# Mutational analysis of a nanobody against a putative cupin sugar epimerase

A phenylalanine on a helix, surrounded by side chains of the starting nanobody, is the most distinctive residue of the site examined here. The target is a putative cupin superfamily sugar epimerase from Actinomycetes. All structures and binding outcomes described below are computed, and none comes from an experiment.

Target sequence: MRSDDLIASLDLAPHPEGGCFRRVYTSPLSLGDRAAVTSIYYLMTSAQPEGRLHRNRSDILHYHLEGGPIDYLLLGPDGDLRHERLHADRRDLLVPGGCWKASRLPAGVTYALVAEVVTPGFDFADHEFGTEAALAGSPHLDELRPFLHP

Starting nanobody (VHH) sequence: QVQLVESGGGLVQTGDSLRLSCAASGRTFSDAVMGWFRQAPGKERELVAAISWDGTSTYYADFAKGRFTISRDNAKNMLYLRMSSLKPEDTAVYYCAALLAEIKPDRPEGYNYWGQGTQVTVSS

Backbone model:
């Protein structure tokens, strides 16, 4: 499987949101109380084709590197839900800080490899999983429920 | 692969201080959030404290706040837990753990690597 080759060659580890990842870069420069930027490889495979809903304080830029398409469900602070797809004909996506993000592989897709760049750099104090309580009152809860953290 | 080896546990008296150490080998220490967990007999493993890869952010369980201090030395690949004002309730096996994922560090299920644990026993 190509995904097994990627896990080995890129030294990826399982991610609790789903998929596999590795930190690639942490800037020695600061932006406020964080590194200026951090980045990862993120691999989603058909073994776990959904990435759990989460929110970060920082902006996250996504770049499609290899494989099939990957879908994102983005819930903004205004309550609006957007559906975005990354693949060969659209390789970049900005998820602004404060937006909820979930992801999935379309049916029949075996893997997608993405780079994610976080600025200001990732810190766990800024991360939150989506829960039933956090999304209470959203008209989109039913659609997002499969992506909630158990 | 990452190997984590705890040391510094032992038998102490109520009110004593103790410093636990965790030696890491392998490639992931400076890229990982590090955590200390504890497990008393018959209880679930619970977070004590966690520290970001560069040491700038820390997370403490309520029982640890004000008594315990987590720190790290990335040059030596060492993680530390200084415990002060120890109580019999702190008696547990203490585990060093490494979290590679970019998530909140409070749940043991997210951690990728674990040490074998060191026993701390606090007598009354």
């Amino acid at each position: 499987m190509r995904s097994d080759d990627l896990i080995a060659s890129l030294d990826l580890a399982p991610h609790p949101e789903g998929g596999c990842f590795r930190r690639v870069y942490t800037s020695p420069l600061s932006l406020g109380d964080r590194a200026a930027v951090t980045s990862i490889y993120y691999l989603m495979t058909s073994a776990q084709p959904e990435g759990r809903l989460h929110r970060n304080r920082s902006d996250i830029l996504h770049y499609h590197l290899e494989g099939g398409p990957i879908d994102y469900l983005l819930l903004g602070p205004d309550g609006d839900l957007r559906h975005e797809r990354l693949h060969a004909d659209r390789r970049d996506l900005l998820v602004p800080g404060g937006c909820w993000k979930a992801s999935r592989l379309p049916a029949g897709v075996t893997y997608a490899l993405v780079a994610e760049v976080v600025t200001p750099g990732f810190d766990f104090a800024d991360h939150e999983f989506g829960t039933e309580a956090a999304l209470a009152g959203s008209p989109h809860l039913d659609e997002l429920r499969p992506f909630l953290h158990p | 692969q990452v190997q984590l080896v705890e040391s510094g546990g032992g038998l102490v008296q109520t009110g004593d201080s103790l410093r636990l150490s965790c030696a890491a080998s392998g490639r992931t220490f400076s890229d990982a959030v590090m955590g200390w967990f504890r497990q008393a007999p018959g209880k679930e493993r619970e977070l004590v404290a966690a520290i970001s890869w560069d040491g700038t952010s820390t997370y403490y369980a309520d029982f640890a706040k004000g008594r315990f201090t987590i720190s790290r030395d990335n040059a030596k690949n060492m993680l530390y837990l200084r415990m002060s004002s120890l109580k019999p309730e702190d008696t547990a096996v203490y585990y060093c753990a490494a979290l590679l994922a970019e998530i909140k560090p409070d749940r043991p299920e997210g951690y990728n690597y674990w040490g074998q644990g060191t026993q701390v026993t606090v007598s009354s």

Numbering is sequential along each chain and follows no antibody scheme. The phenylalanine is target F124, which contacts binder V33, S57, Y59 and P105. Binder CDR3 also lies against target H15, P16, F21, F122 and F129, and forms a salt bridge with target R23. All mutations are in the binder, and each design is built on and compared with the template, the best design so far.

## 1. I51E/S52M

I51E/S52M is predicted to be deleterious. In the template these CDR2 residues only graze the target, I51 at F124 and S52 at D123 and F124. The variant cannot be placed reliably on the target. A charge at a usually inward-facing position or extra bulk beside target F124 could be responsible.

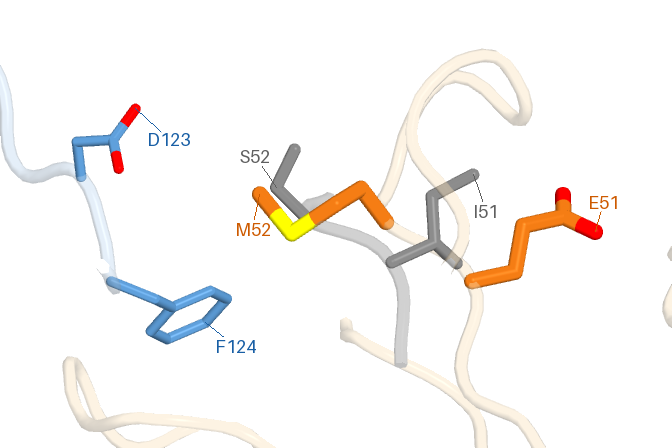
I51E/S52M beside target D123 and F124, with old side chains in gray, new ones in orange and target residues in blue. These views use one predicted model apiece and draw its polar contacts as dashes; the text goes by what most predictions agree on, which may be fewer bonds.

## 2. A101L

A101L, in CDR3, is predicted to weaken binding. The alanine rests against target H15 and F21, whereas the leucine variant has no dependable binding mode. The space between these rings may admit a methyl group but not a branched side chain.

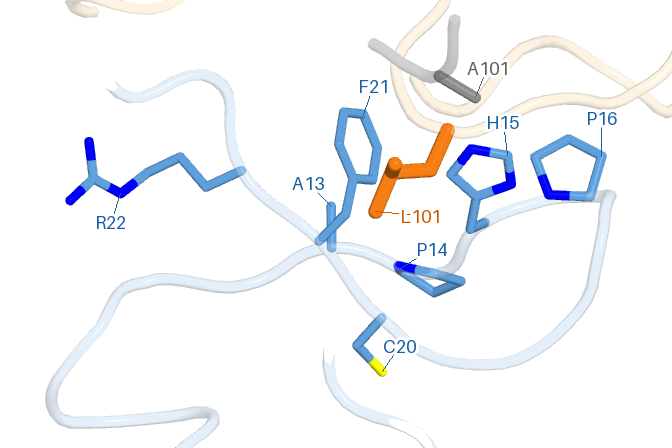
A101L, superimposed on the template's pose, with target H15, P16, F21 and their neighbors.

## 3. A101F/N112T

The modelled interface deteriorates with A101F/N112T. In the template, A101 contacts target H15 and F21, and N112, later in CDR3, hydrogen bonds to the backbone of target P14. The variant's placement is uncertain. Crowding at position 101 would agree with design 2, although N112T may contribute.

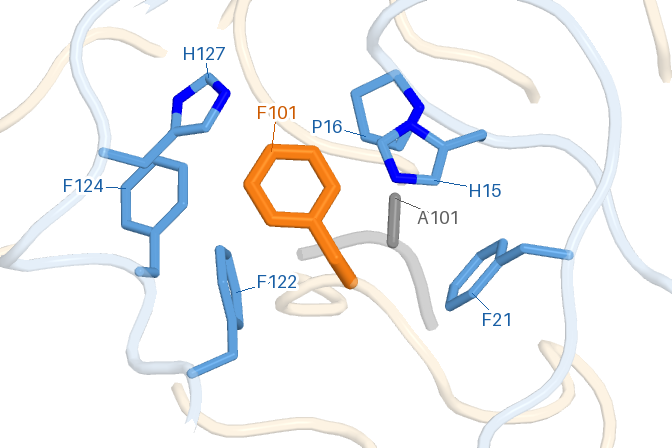
A101F with target H15, P16, F21, F122, F124 and H127.

## 4. L100D

L100D is predicted to be harmful. This CDR3 leucine lies against target F21, and no convincing complex emerges with aspartate. A carboxylate is costly to strip of water and is probably a poor partner for the nonpolar ring.

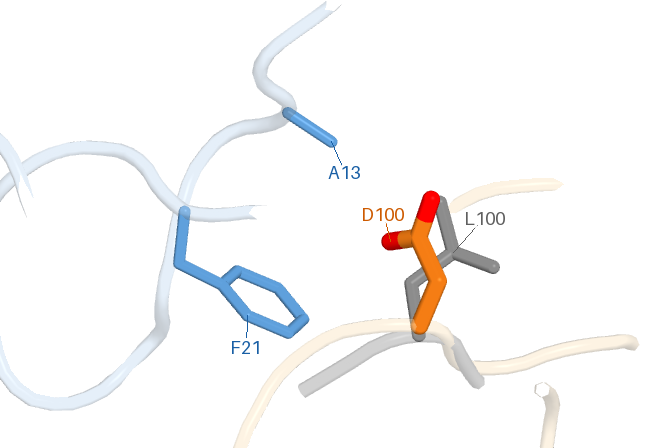
L100D, overlaid on the template's pose, near target A13 and F21.

## 5. I103N

Weaker binding is predicted for I103N. In CDR3, I103 makes hydrophobic contact with target P16 and F129, while the variant's contacts cannot be assigned reliably. Asparagine is similar in size, which suggests that polarity is the difficulty.

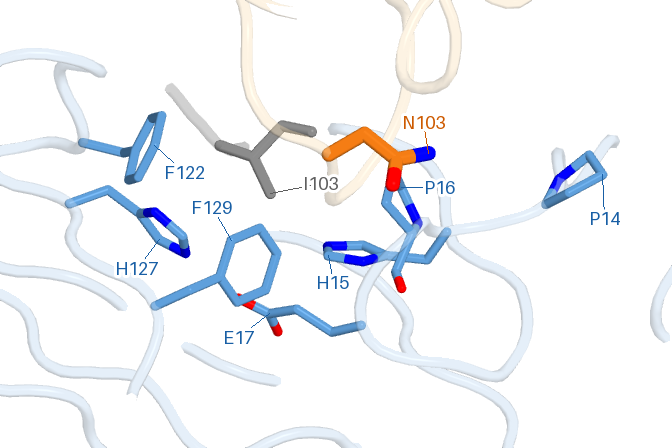
I103N, set on the template's pose, among target residues including P16, E17 and F129.

## 6. G110F

G110F is predicted to be beneficial, and the design becomes the template. The CDR3 glycine hardly reaches target P16, but phenylalanine lies against target P16, F129 and H149. Binder K104 also gains a backbone-mediated hydrogen bond with target H127. The new ring probably helps by covering more of the nonpolar patch that binder I103 already touches.

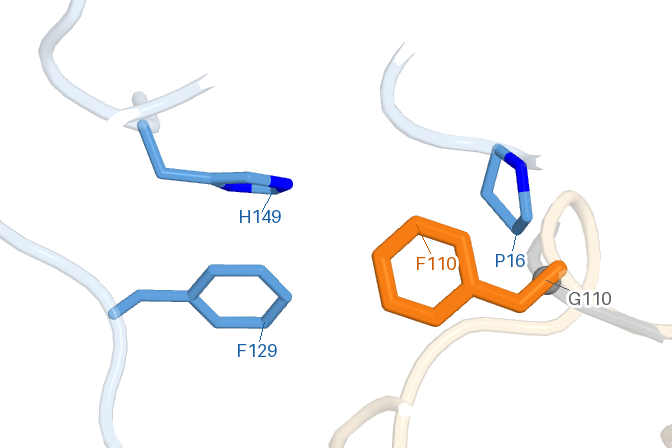
G110F with target P16, F129 and H149.

## 7. D54N/P108A

With D54N/P108A the modelled interface improves, and both mutations are carried forward. In CDR2, D54 sits near the like charge of target D123, whereas the neutral asparagine just brushes target D33. Position 108 in CDR3 makes no persistent target contact before or after, but neighboring R107 gains a hydrogen bond and packing with target H149. Relief of repulsion and adjustment of the loop are both plausible, and this design cannot separate them.

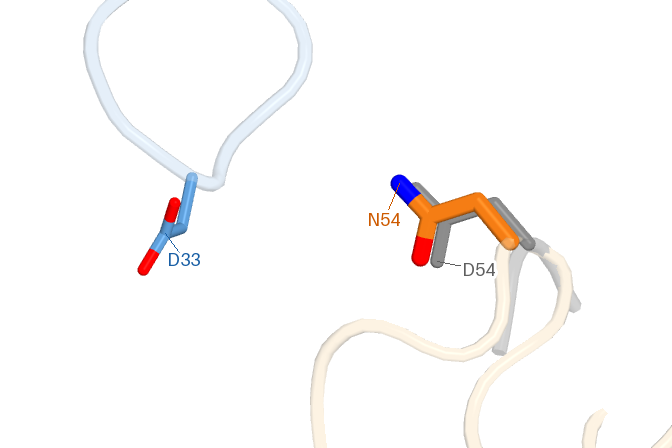
D54N beside target D33.

## 8. S52L/P105I

S52L/P105I is predicted to be strongly deleterious. S52 in CDR2 and P105 in CDR3 both abut target F124 in the current template, and the variant finds no well-defined orientation. Either larger side chain may overfill the space around that ring.

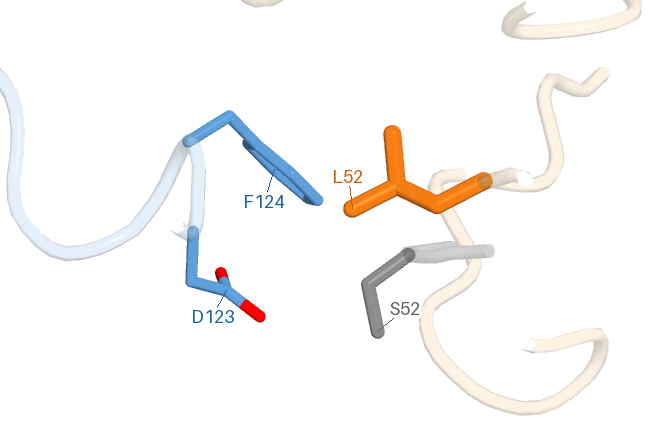
S52L beside target D123 and F124.

## 9. T56N/E102L

T56N/E102L is predicted to weaken binding greatly. Position 56 in CDR2 keeps its hydrogen bond to the backbone of target D33. In CDR3, L102 still touches target R23 and F122 but cannot form the glutamate's salt bridge with the arginine. Binder I103 also trades contact with target E17 for H127. The lost charge pair is the likeliest cause, though an effect of T56N is not excluded.

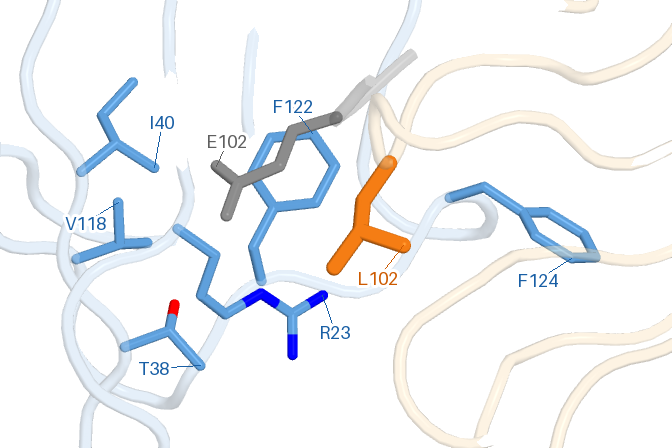
E102L with target R23, T38, I40, V118, F122 and F124.

## 10. L100G/F110T

The modelled interface deteriorates sharply with L100G/F110T. In the template, L100 now only skims target F21, while F110 covers target P16 and F129. No trustworthy arrangement is obtained for the variant. Both mutations remove nonpolar surface from CDR3, and glycine may also loosen the loop.

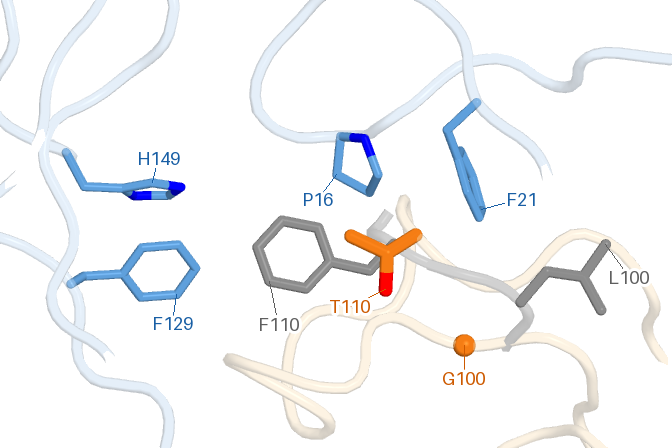
L100G/F110T, superimposed on the template's pose, with target P16, F21, F129 and H149.

## 11. I103M

I103M is predicted to be neutral, and the template keeps isoleucine. Methionine preserves the contacts with target P16, E17 and F129 and adds target H15, without evident benefit. Together with I103N, this suggests that hydrophobic character matters more here than exact shape.

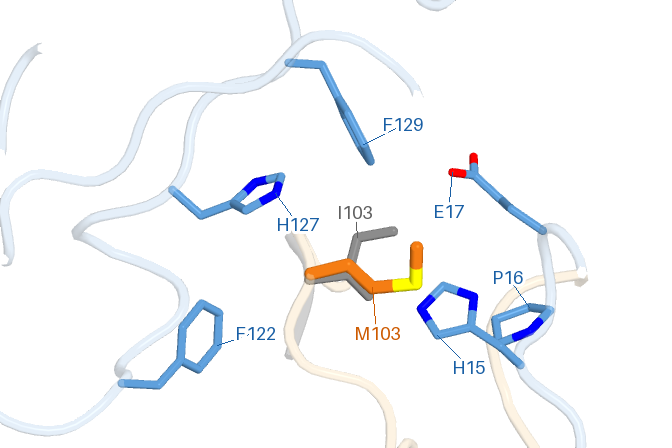
I103M among target H15, P16, E17, F122, H127 and F129.

## 12. A101M

A101M is predicted to be very harmful. The template's alanine nestles among target H15, P16 and F21, and the methionine variant cannot be positioned with confidence. Even a flexible side chain fares poorly, which supports a size limit at this position.

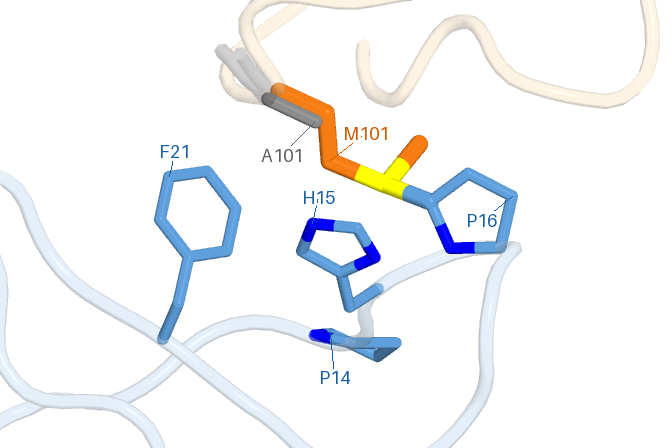
A101M with target P14, H15, P16 and F21.

## 13. P105L

Much weaker binding is predicted for P105L. Leucine retains the proline's contact with target F124, but binder Y59 leaves that ring, and binder R107 loses its hydrogen bond and packing with target H149. New contacts, from binder T56 to target D33 and from binder I103 to target H15 and F122, do not compensate. The compact, rigid proline probably holds CDR3 in shape while leaving room for Y59.

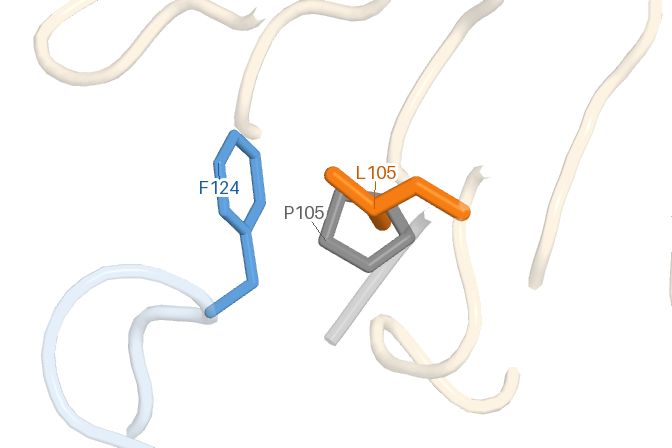
P105L beside target F124.

## 14. F110L

F110L is predicted to be deleterious. Leucine still meets target P16 but no longer reaches target F129, and a new hydrogen bond from binder T56 to target D123 does not offset the change. The broader aromatic ring appears better able to span the patch.

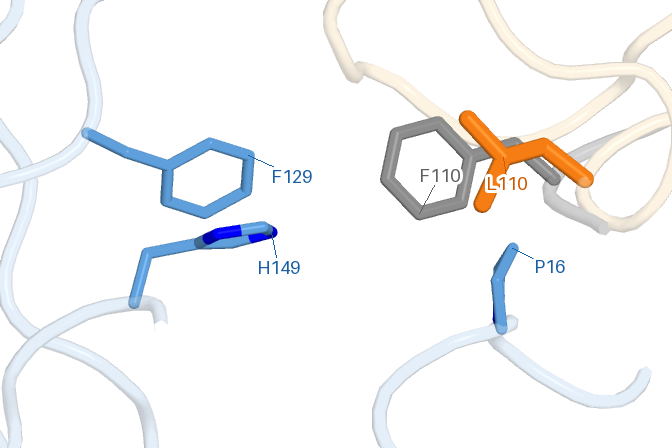
F110L with target P16, F129 and H149.

## 15. E102D

E102D is predicted to be harmless, but it offers no gain and is not adopted. Like glutamate, aspartate forms a salt bridge with target R23 and contacts target F122. Read alongside design 9, this implies that charge matters more than length at position 102.

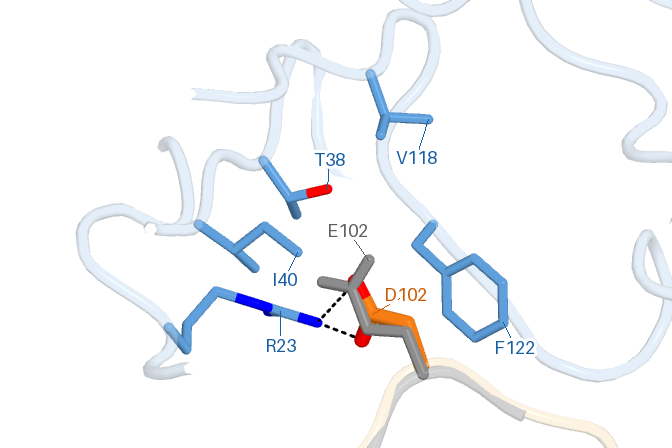
E102D with target R23, T38, I40, V118 and F122.

## 16. W53D

W53D is predicted to strengthen binding and enters the template. The CDR2 tryptophan leans on target T26, whereas aspartate forms a salt bridge with target R23, already the partner of binder E102. Hydrogen bonds appear from binder D31 to target T26 and from binder S52 to target D123, although binder R27 again approaches the like charge of target R22. Charge pairing probably helps, and removing the bulky ring may let nearby polar groups settle against the target.

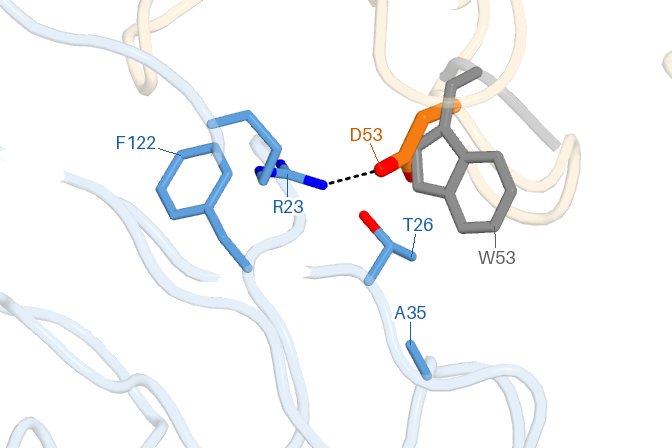
W53D with target R23, T26, A35 and F122.

## 17. R27M/K104G

R27M/K104G is predicted to be helpful, and both mutations are retained. In CDR1, R27 forms a salt bridge with target D11 but lies near the positive target R22, while methionine makes no lasting target contact. In CDR3, the hydrogen bond from K104 to the backbone of target H127 gives way to glancing contact with target F124 and H127, and binder E102 gains packing against target I40. Reduced repulsion or a better-seated loop may outweigh the lost polar bonds, but the contacts do not settle the cause.

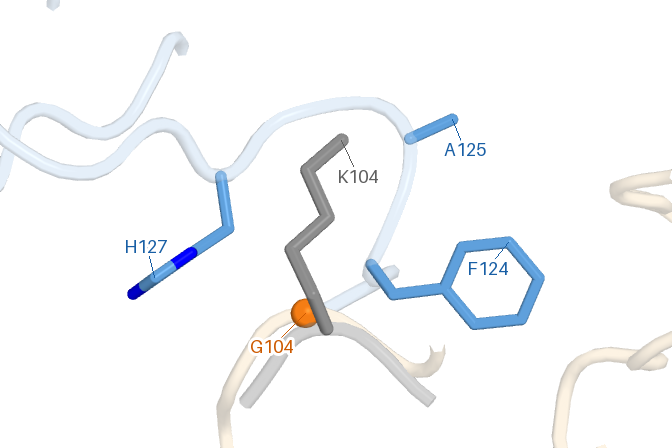
K104G near target F124, A125 and H127.

## 18. D53W

With the reversion D53W the modelled interface deteriorates, so aspartate stays. Tryptophan contacts target T26 and A35 but gives up the salt bridge with target R23. The hydrogen bonds from binder D31, S52 and N54 to target T26, D123 and the D33 backbone, respectively, also disappear. This mirrors design 16 and supports the inference that a polar network suits this surface better than a large ring.

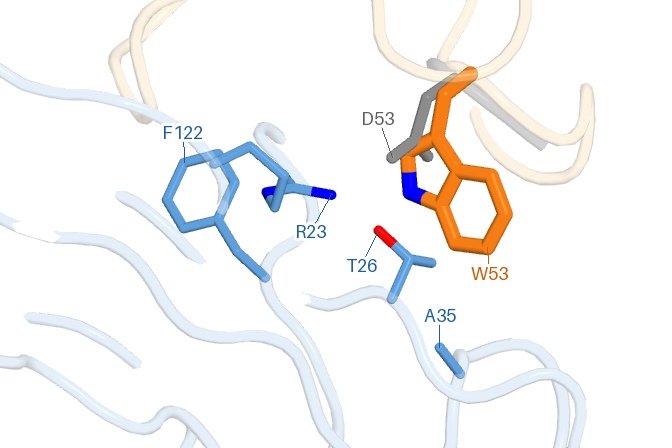
D53W with target R23, T26, A35 and F122.

## Final design

Design 17 is the best overall and carries R27M/W53D/D54N/K104G/P108A/G110F. Its interface is modelled with confidence, and it is predicted to be a large improvement on the starting nanobody.

Final sequence: QVQLVESGGGLVQTGDSLRLSCAASGMTFSDAVMGWFRQAPGKERELVAAISDNGTSTYYADFAKGRFTISRDNAKNMLYLRMSSLKPEDTAVYYCAALLAEIGPDRAEFYNYWGQGTQVTVSS

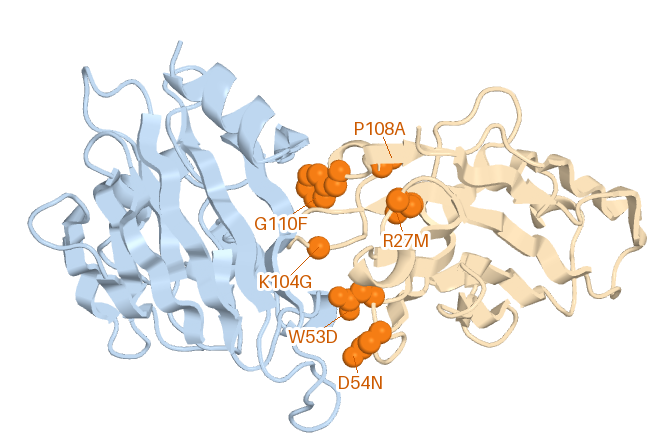
The final complex, with the target in pale blue, the binder in pale orange and side chains that differ from the start as orange spheres.

## What the target wants from a binder

The predictions favor a closely fitted, hydrophobic CDR3 surface over target H15, P16, F21 and F129. This means leucine at binder position 100, a small alanine at 101, isoleucine or methionine at 103 and phenylalanine at 110. Around target F124, they favor keeping the enclosure formed by binder V33, S52, Y59 and P105, particularly the proline.

Target R23 is best met by acidic residues, with aspartate at binder position 53 and glutamate or aspartate at 102. Near the acidic target D33 and D123, the favored design uses neutral hydrogen-bonding residues, namely binder S52, N54, T56 and S57. Binder D31 and R107 add hydrogen bonds to target T26 and H149, respectively.

The predictions disfavor added bulk at binder positions 101 and 105, polar replacements at 100 and 103, a smaller side chain at 110 and tryptophan at 53. Enlarging position 52 and removing the charge at 102 also appear best avoided, although that evidence comes only from paired mutations.